# Minibinder variants against the nucleoside diphosphate kinase regulator

The target is the nucleoside diphosphate kinase regulator from Alphaproteobacteria.

Target sequence: MNTTPTTERVRLPKVILDKTLINRLESLASSMMRRSPTLAERMMEELARAKLVAPEKLRSDIVTIGSAVTYRDLTSDRIRTVVLCYPEDEDIDQNRISVLTPVGVALLGLSAGATIPWLTRDDETRTLEVLTVSPPSTV

Starting minibinder: SLSEALYNAVLAFKKNPEIGYSMVSKIGGISFEEAKKLLEEALELVKTFGLDFSEEEQIEAMARFLERMLKNPKESPVEIMEEVLEEIAQ

This is the structural model for those sequences.
Amino acid sequence: MNTTPTTERVRLPKVILDKTLINRLESLASSMMRRSPTLAERMMEELARAKLVAPEKLRSDIVTIGSAVTYRDLTSDRIRTVVLCYPEDEDIDQNRISVLTPVGVALLGLSAGATIPWLTRDDETRTLEVLTVSPPSTV
Amino acid sequence: SLSEALYNAVLAFKKNPEIGYSMVSKIGGISFEEAKKLLEEALELVKTFGLDFSEEEQIEAMARFLERMLKNPKESPVEIMEEVLEEIAQ
């Protein structure tokens, strides 16, 4: 069996979002259009295809603003844990990354176990895998 | 050159982190722990902000980031990496 992840990359993972966030997320995507039009377009596409749910129905293993996410870059096998946040709360030293970054756009709305492909500028594919998600405000 | 030396340090770092730390420490005249912090920060930033950049472009970005931080240690690392990636994209 010679199945490879690359032949399955046309299938995108489901994206599930808290519906109360959608307007702000769309505004943020628009704000990046000048600096990174490709990233802005990708974020708008993810938002447009997202299943919107009430916040009380959002499962705890779905990445949202404030989630602590452990993910793997399958190209390098590197594992990172980050907290997804709005740009004003970004703090790289504390592993808080903005949703307005390529990694942030890729992870938003994914469930634990999901993979998402990301094309590089030289048309190579990088794939991120969500390993675990801790929901916001879990103390 | 400094740019070329830091590029080679990043290449070494990606193969064996301890070697990269040592090289940046010597090139920058900084402690091993300071070099480790800078290299790990460069990697985290380039993977966060430069996910769509090629491997070679990411190495170049890390090298330019290191050079900028060594010369201007009080500048914002995020702003430096964003500027470096913009320069490479042109």

All structures and binding outcomes here are computed, and none is measured.

## p.Thr48Tyr + p.Gln58Asp

In terms of predicted binding, p.Thr48Tyr + p.Gln58Asp is a step backward from the starting design, which remains the reference. Binder Thr48, in helix 3, hydrogen-bonds to target Arg80 and rests against Ile97 and Thr101, while binder Gln58, in helix 4, only grazes target Arg126. The variant cannot be placed reliably on the target. Tyrosine may be too bulky here, but the two mutations are not separated.

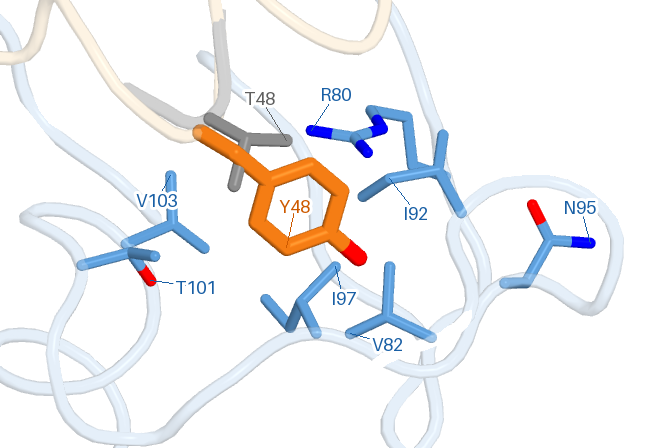
Close-up of p.Thr48Tyr laid onto the reference pose, with the old side chain gray, the new one orange and target residues, including Arg80, Ile97 and Thr101, blue. Throughout, dashed lines are the polar contacts of just the one model drawn; the discussion ignores those that don't recur across predictions.

## p.Leu51Gly

Predicted binding by the p.Leu51Gly variant trails that of the reference, so leucine stays. From the loop after helix 3, binder Leu51 nestles among target Pro102, Val103, Trp118 and Leu128, and its backbone hydrogen-bonds to Arg126. Glycine yields no dependable binding geometry, plausibly because it leaves this hydrophobic patch uncovered and loosens the loop.

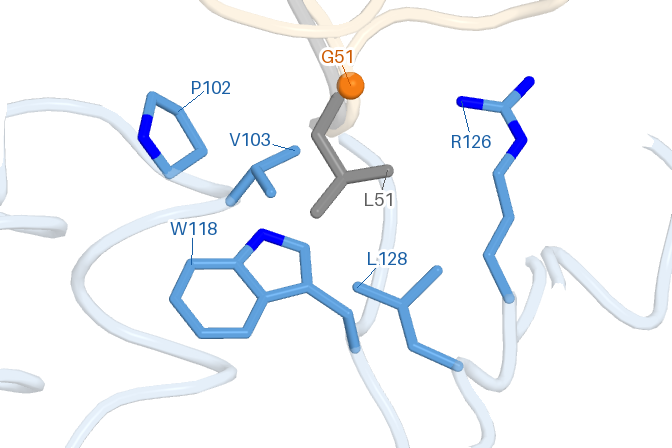
The p.Leu51Gly variant laid onto the reference pose, beside target Pro102, Val103, Trp118, Arg126 and Leu128.

## p.Phe49Tyr

When p.Phe49Tyr is introduced, the modelled complex is tighter, and the variant becomes the reference. The ring, in helix 3, still lies against target Thr101, and the added hydroxyl hydrogen-bonds to target Glu90. A more polar ring may suit this acidic neighbour, although the comparison does not establish that the bond itself supplies the gain.

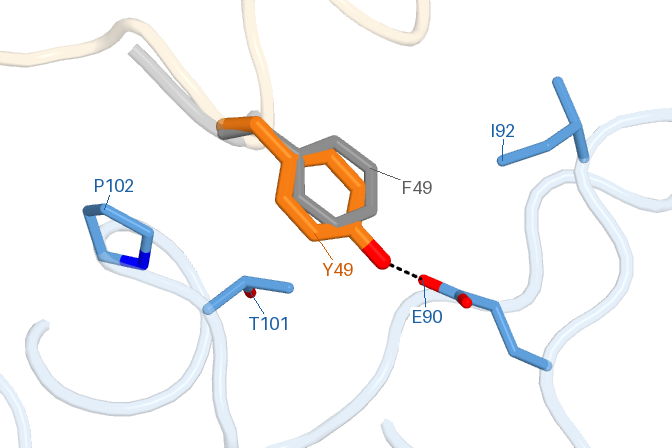
The p.Phe49Tyr site with target Glu90, Ile92, Thr101 and Pro102.

## p.Glu44Leu

For p.Glu44Leu, the predicted outcome is a gain of affinity, and the mutation is carried forward. Binder Glu44, in helix 3, forms a salt bridge with target Arg80, whereas leucine simply leans against that arginine. Binder Thr48 also loses its hydrogen bond to Arg80. Nonpolar contact may outweigh both losses, since leucine is less costly to remove from water than a carboxylate.

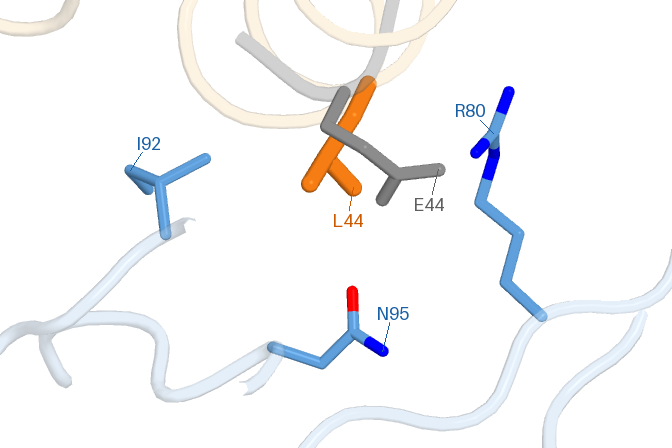
The p.Glu44Leu site with target Arg80, Ile92 and Asn95.

## p.Leu51Lys + p.Gln58Glu + p.Ala89Ile

The p.Leu51Lys + p.Gln58Glu + p.Ala89Ile variant is predicted to bind far less strongly than the reference and is set aside. Its placement is too uncertain to show new contacts. In the reference, binder Gln58 and Ala89 (helix 5) merely brush target Arg126 and Arg121, respectively. The likeliest cause is therefore the charge that binder Lys51 would bring to the hydrophobic patch around target Trp118, though that mutation is not tested alone.

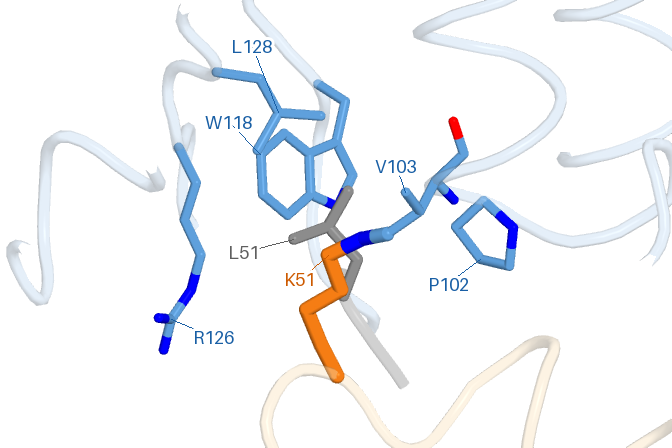
Close-up of p.Leu51Lys with target Pro102, Val103, Trp118, Arg126 and Leu128.

## p.Lys47Gln

In terms of predicted binding, p.Lys47Gln is an improvement over the reference and is kept. Binder Lys47, in helix 3, makes only glancing contact with target Arg80 and Val103, while glutamine hydrogen-bonds to Arg80. The gain probably comes from replacing a positive charge beside an arginine with a neutral hydrogen-bond acceptor.

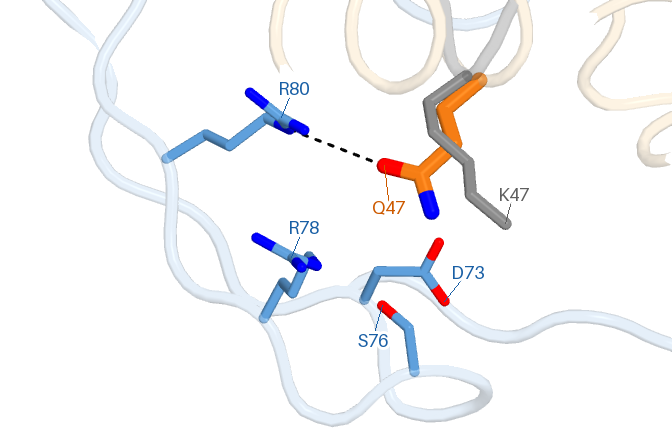
The p.Lys47Gln site with target Asp73, Ser76, Arg78 and Arg80.

## p.Leu44Gln + p.Leu51Phe

Computed binding by the p.Leu44Gln + p.Leu51Phe variant falls behind that of the reference, so both leucines stay. Binder Gln44 trades contact with target Arg80 for contact with Ile92 and a hydrogen bond to Asn95. Binder Phe51 retains most of leucine's neighbours but loses target Pro102, and binder Gln47 no longer bonds to Arg80. Added polarity at position 44, a poorer fit at 51, or both could be responsible.

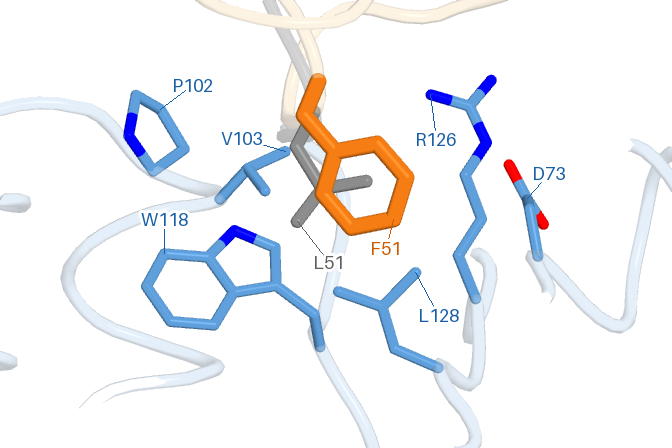
Close-up of p.Leu51Phe with target residues including Pro102, Val103, Trp118 and Leu128.

## p.Thr48Phe

When p.Thr48Phe is introduced, the predicted complex is weaker, and threonine is retained. The ring keeps threonine's contacts with target Ile97 and Thr101 and also reaches Tyr71, Val82 and Val103, while binder Gln47 gains a hydrogen bond to target Asp73. These added contacts do not explain the loss. Together with the earlier tyrosine variant, the result suggests that an aromatic ring is hard to accommodate here.

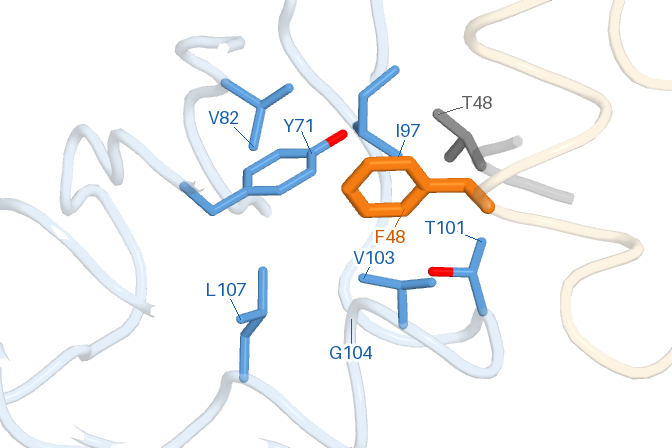
The p.Thr48Phe site with target residues including Tyr71, Val82, Ile97, Thr101 and Val103.

## p.Leu51Gly

For p.Leu51Gly on the current reference, the predicted outcome is a large loss of affinity, and leucine again stays. Glycine forms a backbone hydrogen bond with target Trp118 but gives up leucine's packing against Pro102, Val103, Trp118, Arg126 and Leu128. The backbone bonds from binder positions 51 and 53 to target Arg126 also disappear, suggesting that leucine both covers the patch and holds the loop in register.

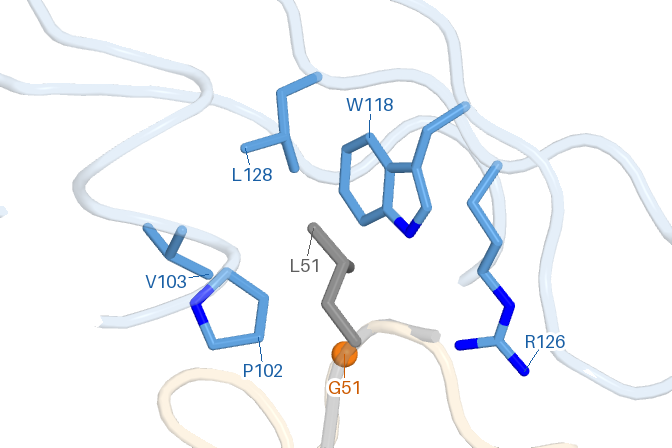
Close-up of p.Leu51Gly with target Pro102, Val103, Trp118, Arg126 and Leu128.

## p.Tyr49Ile

The p.Tyr49Ile variant is expected to bind about as strongly as the reference, which keeps its tyrosine. Isoleucine still touches target Thr101 but cannot hydrogen-bond to Glu90, and binder Thr48 shifts its contact from target Thr101 to Val103. The Glu90 bond thus appears dispensable. Repacking may compensate, but the contacts do not settle why isoleucine matches tyrosine when phenylalanine does not.

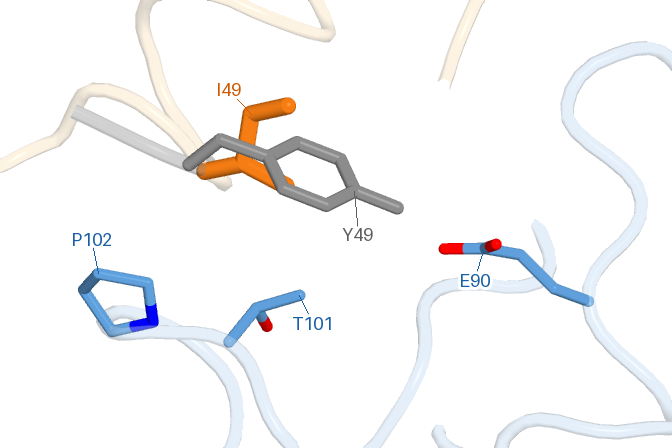
The p.Tyr49Ile site with target Glu90, Thr101 and Pro102.

## p.Val78Leu

In terms of modelled binding, p.Val78Leu is a step backward from the reference and is not kept. Binder Val78, in helix 5, sits against target Ile92, whereas the longer leucine meets Glu90. Binder Thr48 gains contact with target Val103. Exchanging a hydrophobic partner for a charged one may account for the loss.

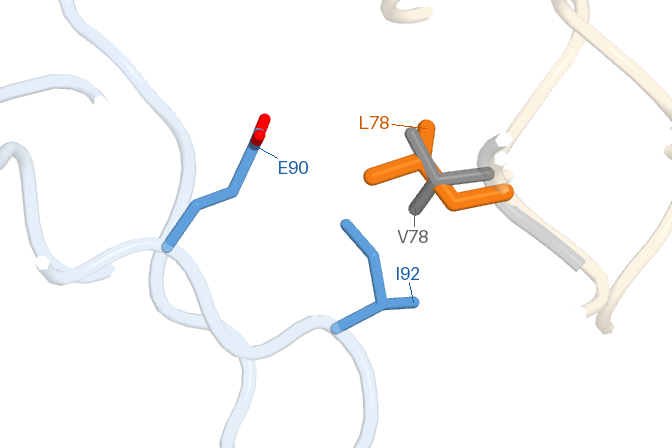
The p.Val78Leu site with target Glu90 and Ile92.

## p.Gln47Glu

Predicted binding by the p.Gln47Glu variant surpasses that of the reference, which it replaces. The hydrogen bond to target Arg80 gives way to salt bridges with Arg78 and Arg80. Binder Leu44 also gains contact with target Ile97, and binder Glu57 with target Arg121. Position 47 improves from positive to neutral to negative, which points to charge complementarity with these strand arginines.

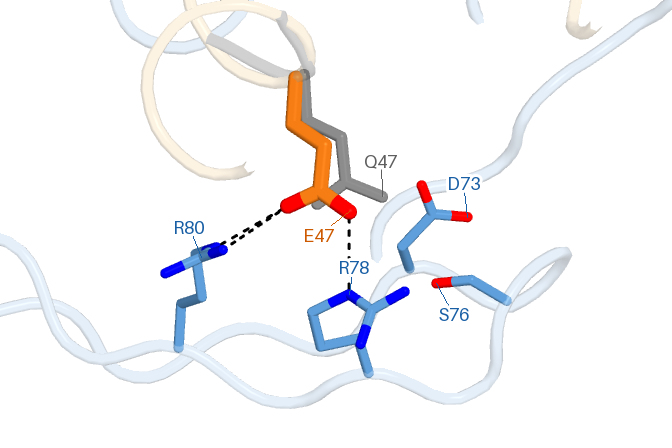
The p.Gln47Glu site with target Asp73, Ser76, Arg78 and Arg80.

## p.Leu43Ser + p.Asp52Gly

When p.Leu43Ser + p.Asp52Gly is introduced, the computed complex is tighter, and both mutations are carried forward. In helix 3, binder Leu43 lies against target Arg78, while serine instead hydrogen-bonds to Arg80. In the binder loop, Gly52 preserves aspartate's main-chain hydrogen bond with the backbone of target Arg121. The new polar contact may help, as may glycine's conformational freedom, but neither mutation can be credited alone.

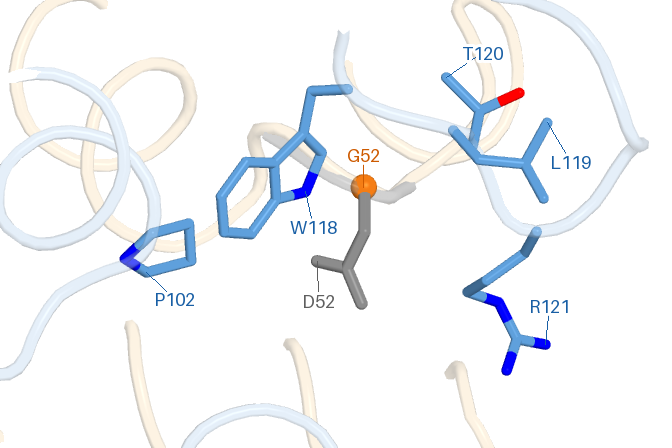
Close-up of p.Asp52Gly with target Pro102, Trp118, Leu119, Thr120 and Arg121.

## p.Lys37His + p.Leu51Phe + p.Ile88Val

For p.Lys37His + p.Leu51Phe + p.Ile88Val, the predicted outcome is a loss of affinity, leaving the reference unchanged. In helix 3, binder His37 reduces a salt bridge with target Asp93 to a hydrogen bond. Binder Phe51 occupies the hydrophobic patch but loses the backbone bond to target Arg126. In helix 5, binder Val88 gives up a faint contact with target Arg121. Any of these could contribute, though phenylalanine at 51 is shared with another unfavorable variant.

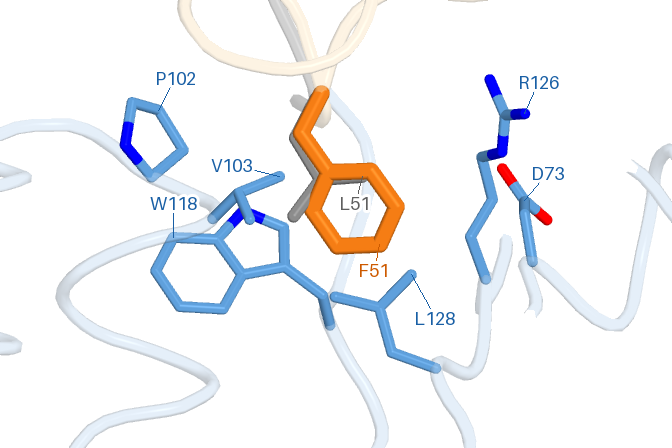
Close-up of p.Leu51Phe with target residues including Pro102, Trp118, Arg126 and Leu128.

## p.Tyr7Glu + p.Ser43Asp + p.Glu47Asp

The p.Tyr7Glu + p.Ser43Asp + p.Glu47Asp variant is predicted to bind about as strongly as the reference and is not adopted. Binder position 7, in helix 1, has no persistent target contact in either form. Binder Asp43 replaces serine's hydrogen bond with salt bridges to target Arg78 and Arg80, while binder Asp47 keeps its bridges to them and also rests against Arg80. Target Ile92 meets binder Glu41 and Pro77 in place of Val78. A second acid may add little where the arginines already have a partner, or the mutations may offset one another.

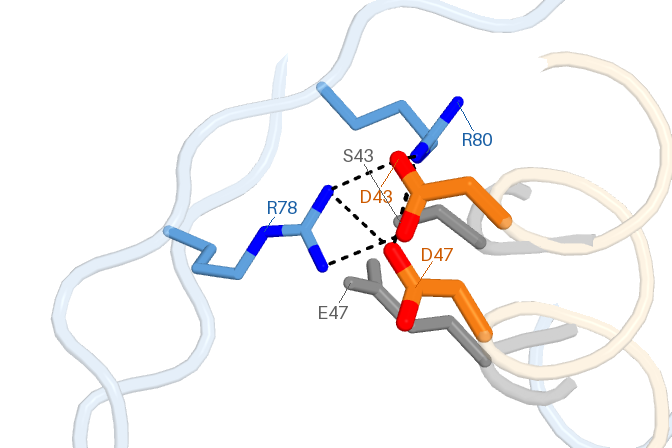
Close-up of p.Ser43Asp + p.Glu47Asp with target Arg78 and Arg80.

## p.Glu47Asp + p.Phe53Met + p.Glu82Gln

In terms of predicted binding, p.Glu47Asp + p.Phe53Met + p.Glu82Gln is an improvement over the reference and is kept. Binder Asp47 again holds the salt bridges to target Arg78 and Arg80 and adds packing against Arg80. In the loop, binder Met53 preserves phenylalanine's contact with target Arg121 and its backbone bond to Arg126, which binder Leu51 now also leans on. In helix 5, binder Gln82 reaches target Arg35, where glutamate has no lasting contact. The added packing may explain the gain, but each mutation's share is unknown.

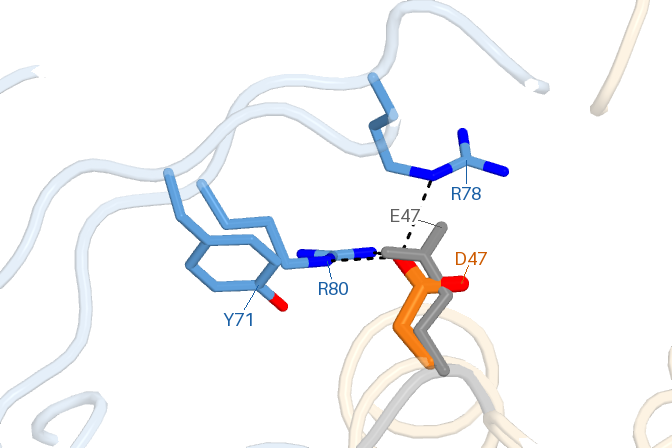
Close-up of p.Glu47Asp with target Tyr71, Arg78 and Arg80.

## The resulting design

This last variant is the best overall and is predicted to bind far more strongly than the start, from which it differs by p.Leu43Ser + p.Glu44Leu + p.Lys47Asp + p.Phe49Tyr + p.Asp52Gly + p.Phe53Met + p.Glu82Gln. Its interface is modelled with confidence.

Final sequence: SLSEALYNAVLAFKKNPEIGYSMVSKIGGISFEEAKKLLEEASLLVDTYGLGMSEEEQIEAMARFLERMLKNPKESPVEIMQEVLEEIAQ

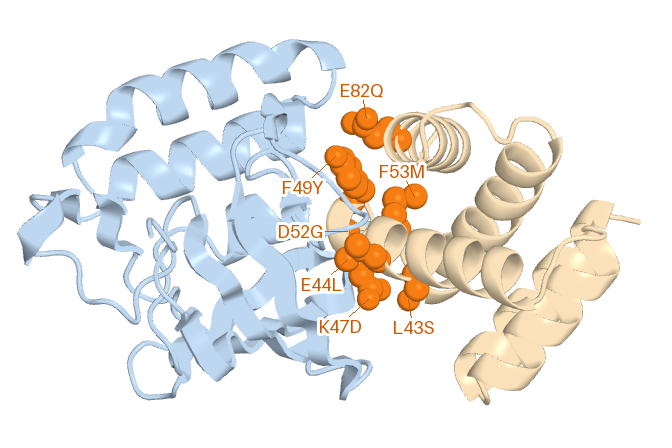
The whole final complex, with the target pale blue, the binder pale orange and side chains that differ from the start as orange spheres.

## What the predictions favor

The predictions favor an interface carried by binder helix 3 and the following loop. Binder Leu51 appears to anchor it among target Pro102, Val103, Trp118 and Leu128, while the loop backbone bonds to target Arg121 and Arg126. Along the helix, they favor an acid at 47 facing target Arg78 and Arg80, leucine at 44 against target Arg80 and Ile92, and a compact threonine at 48. Tyrosine and isoleucine serve about equally at 49. Binder Ser43, Gly52, Met53 and Gln82 are supported only in combination.

Predicted binding suffers in every variant that replaces binder Leu51, whether with glycine, lysine or phenylalanine, although only glycine is tested alone. The predictions also argue against aromatic rings at 48, lysine at 47 and lengthening binder Val78 to leucine.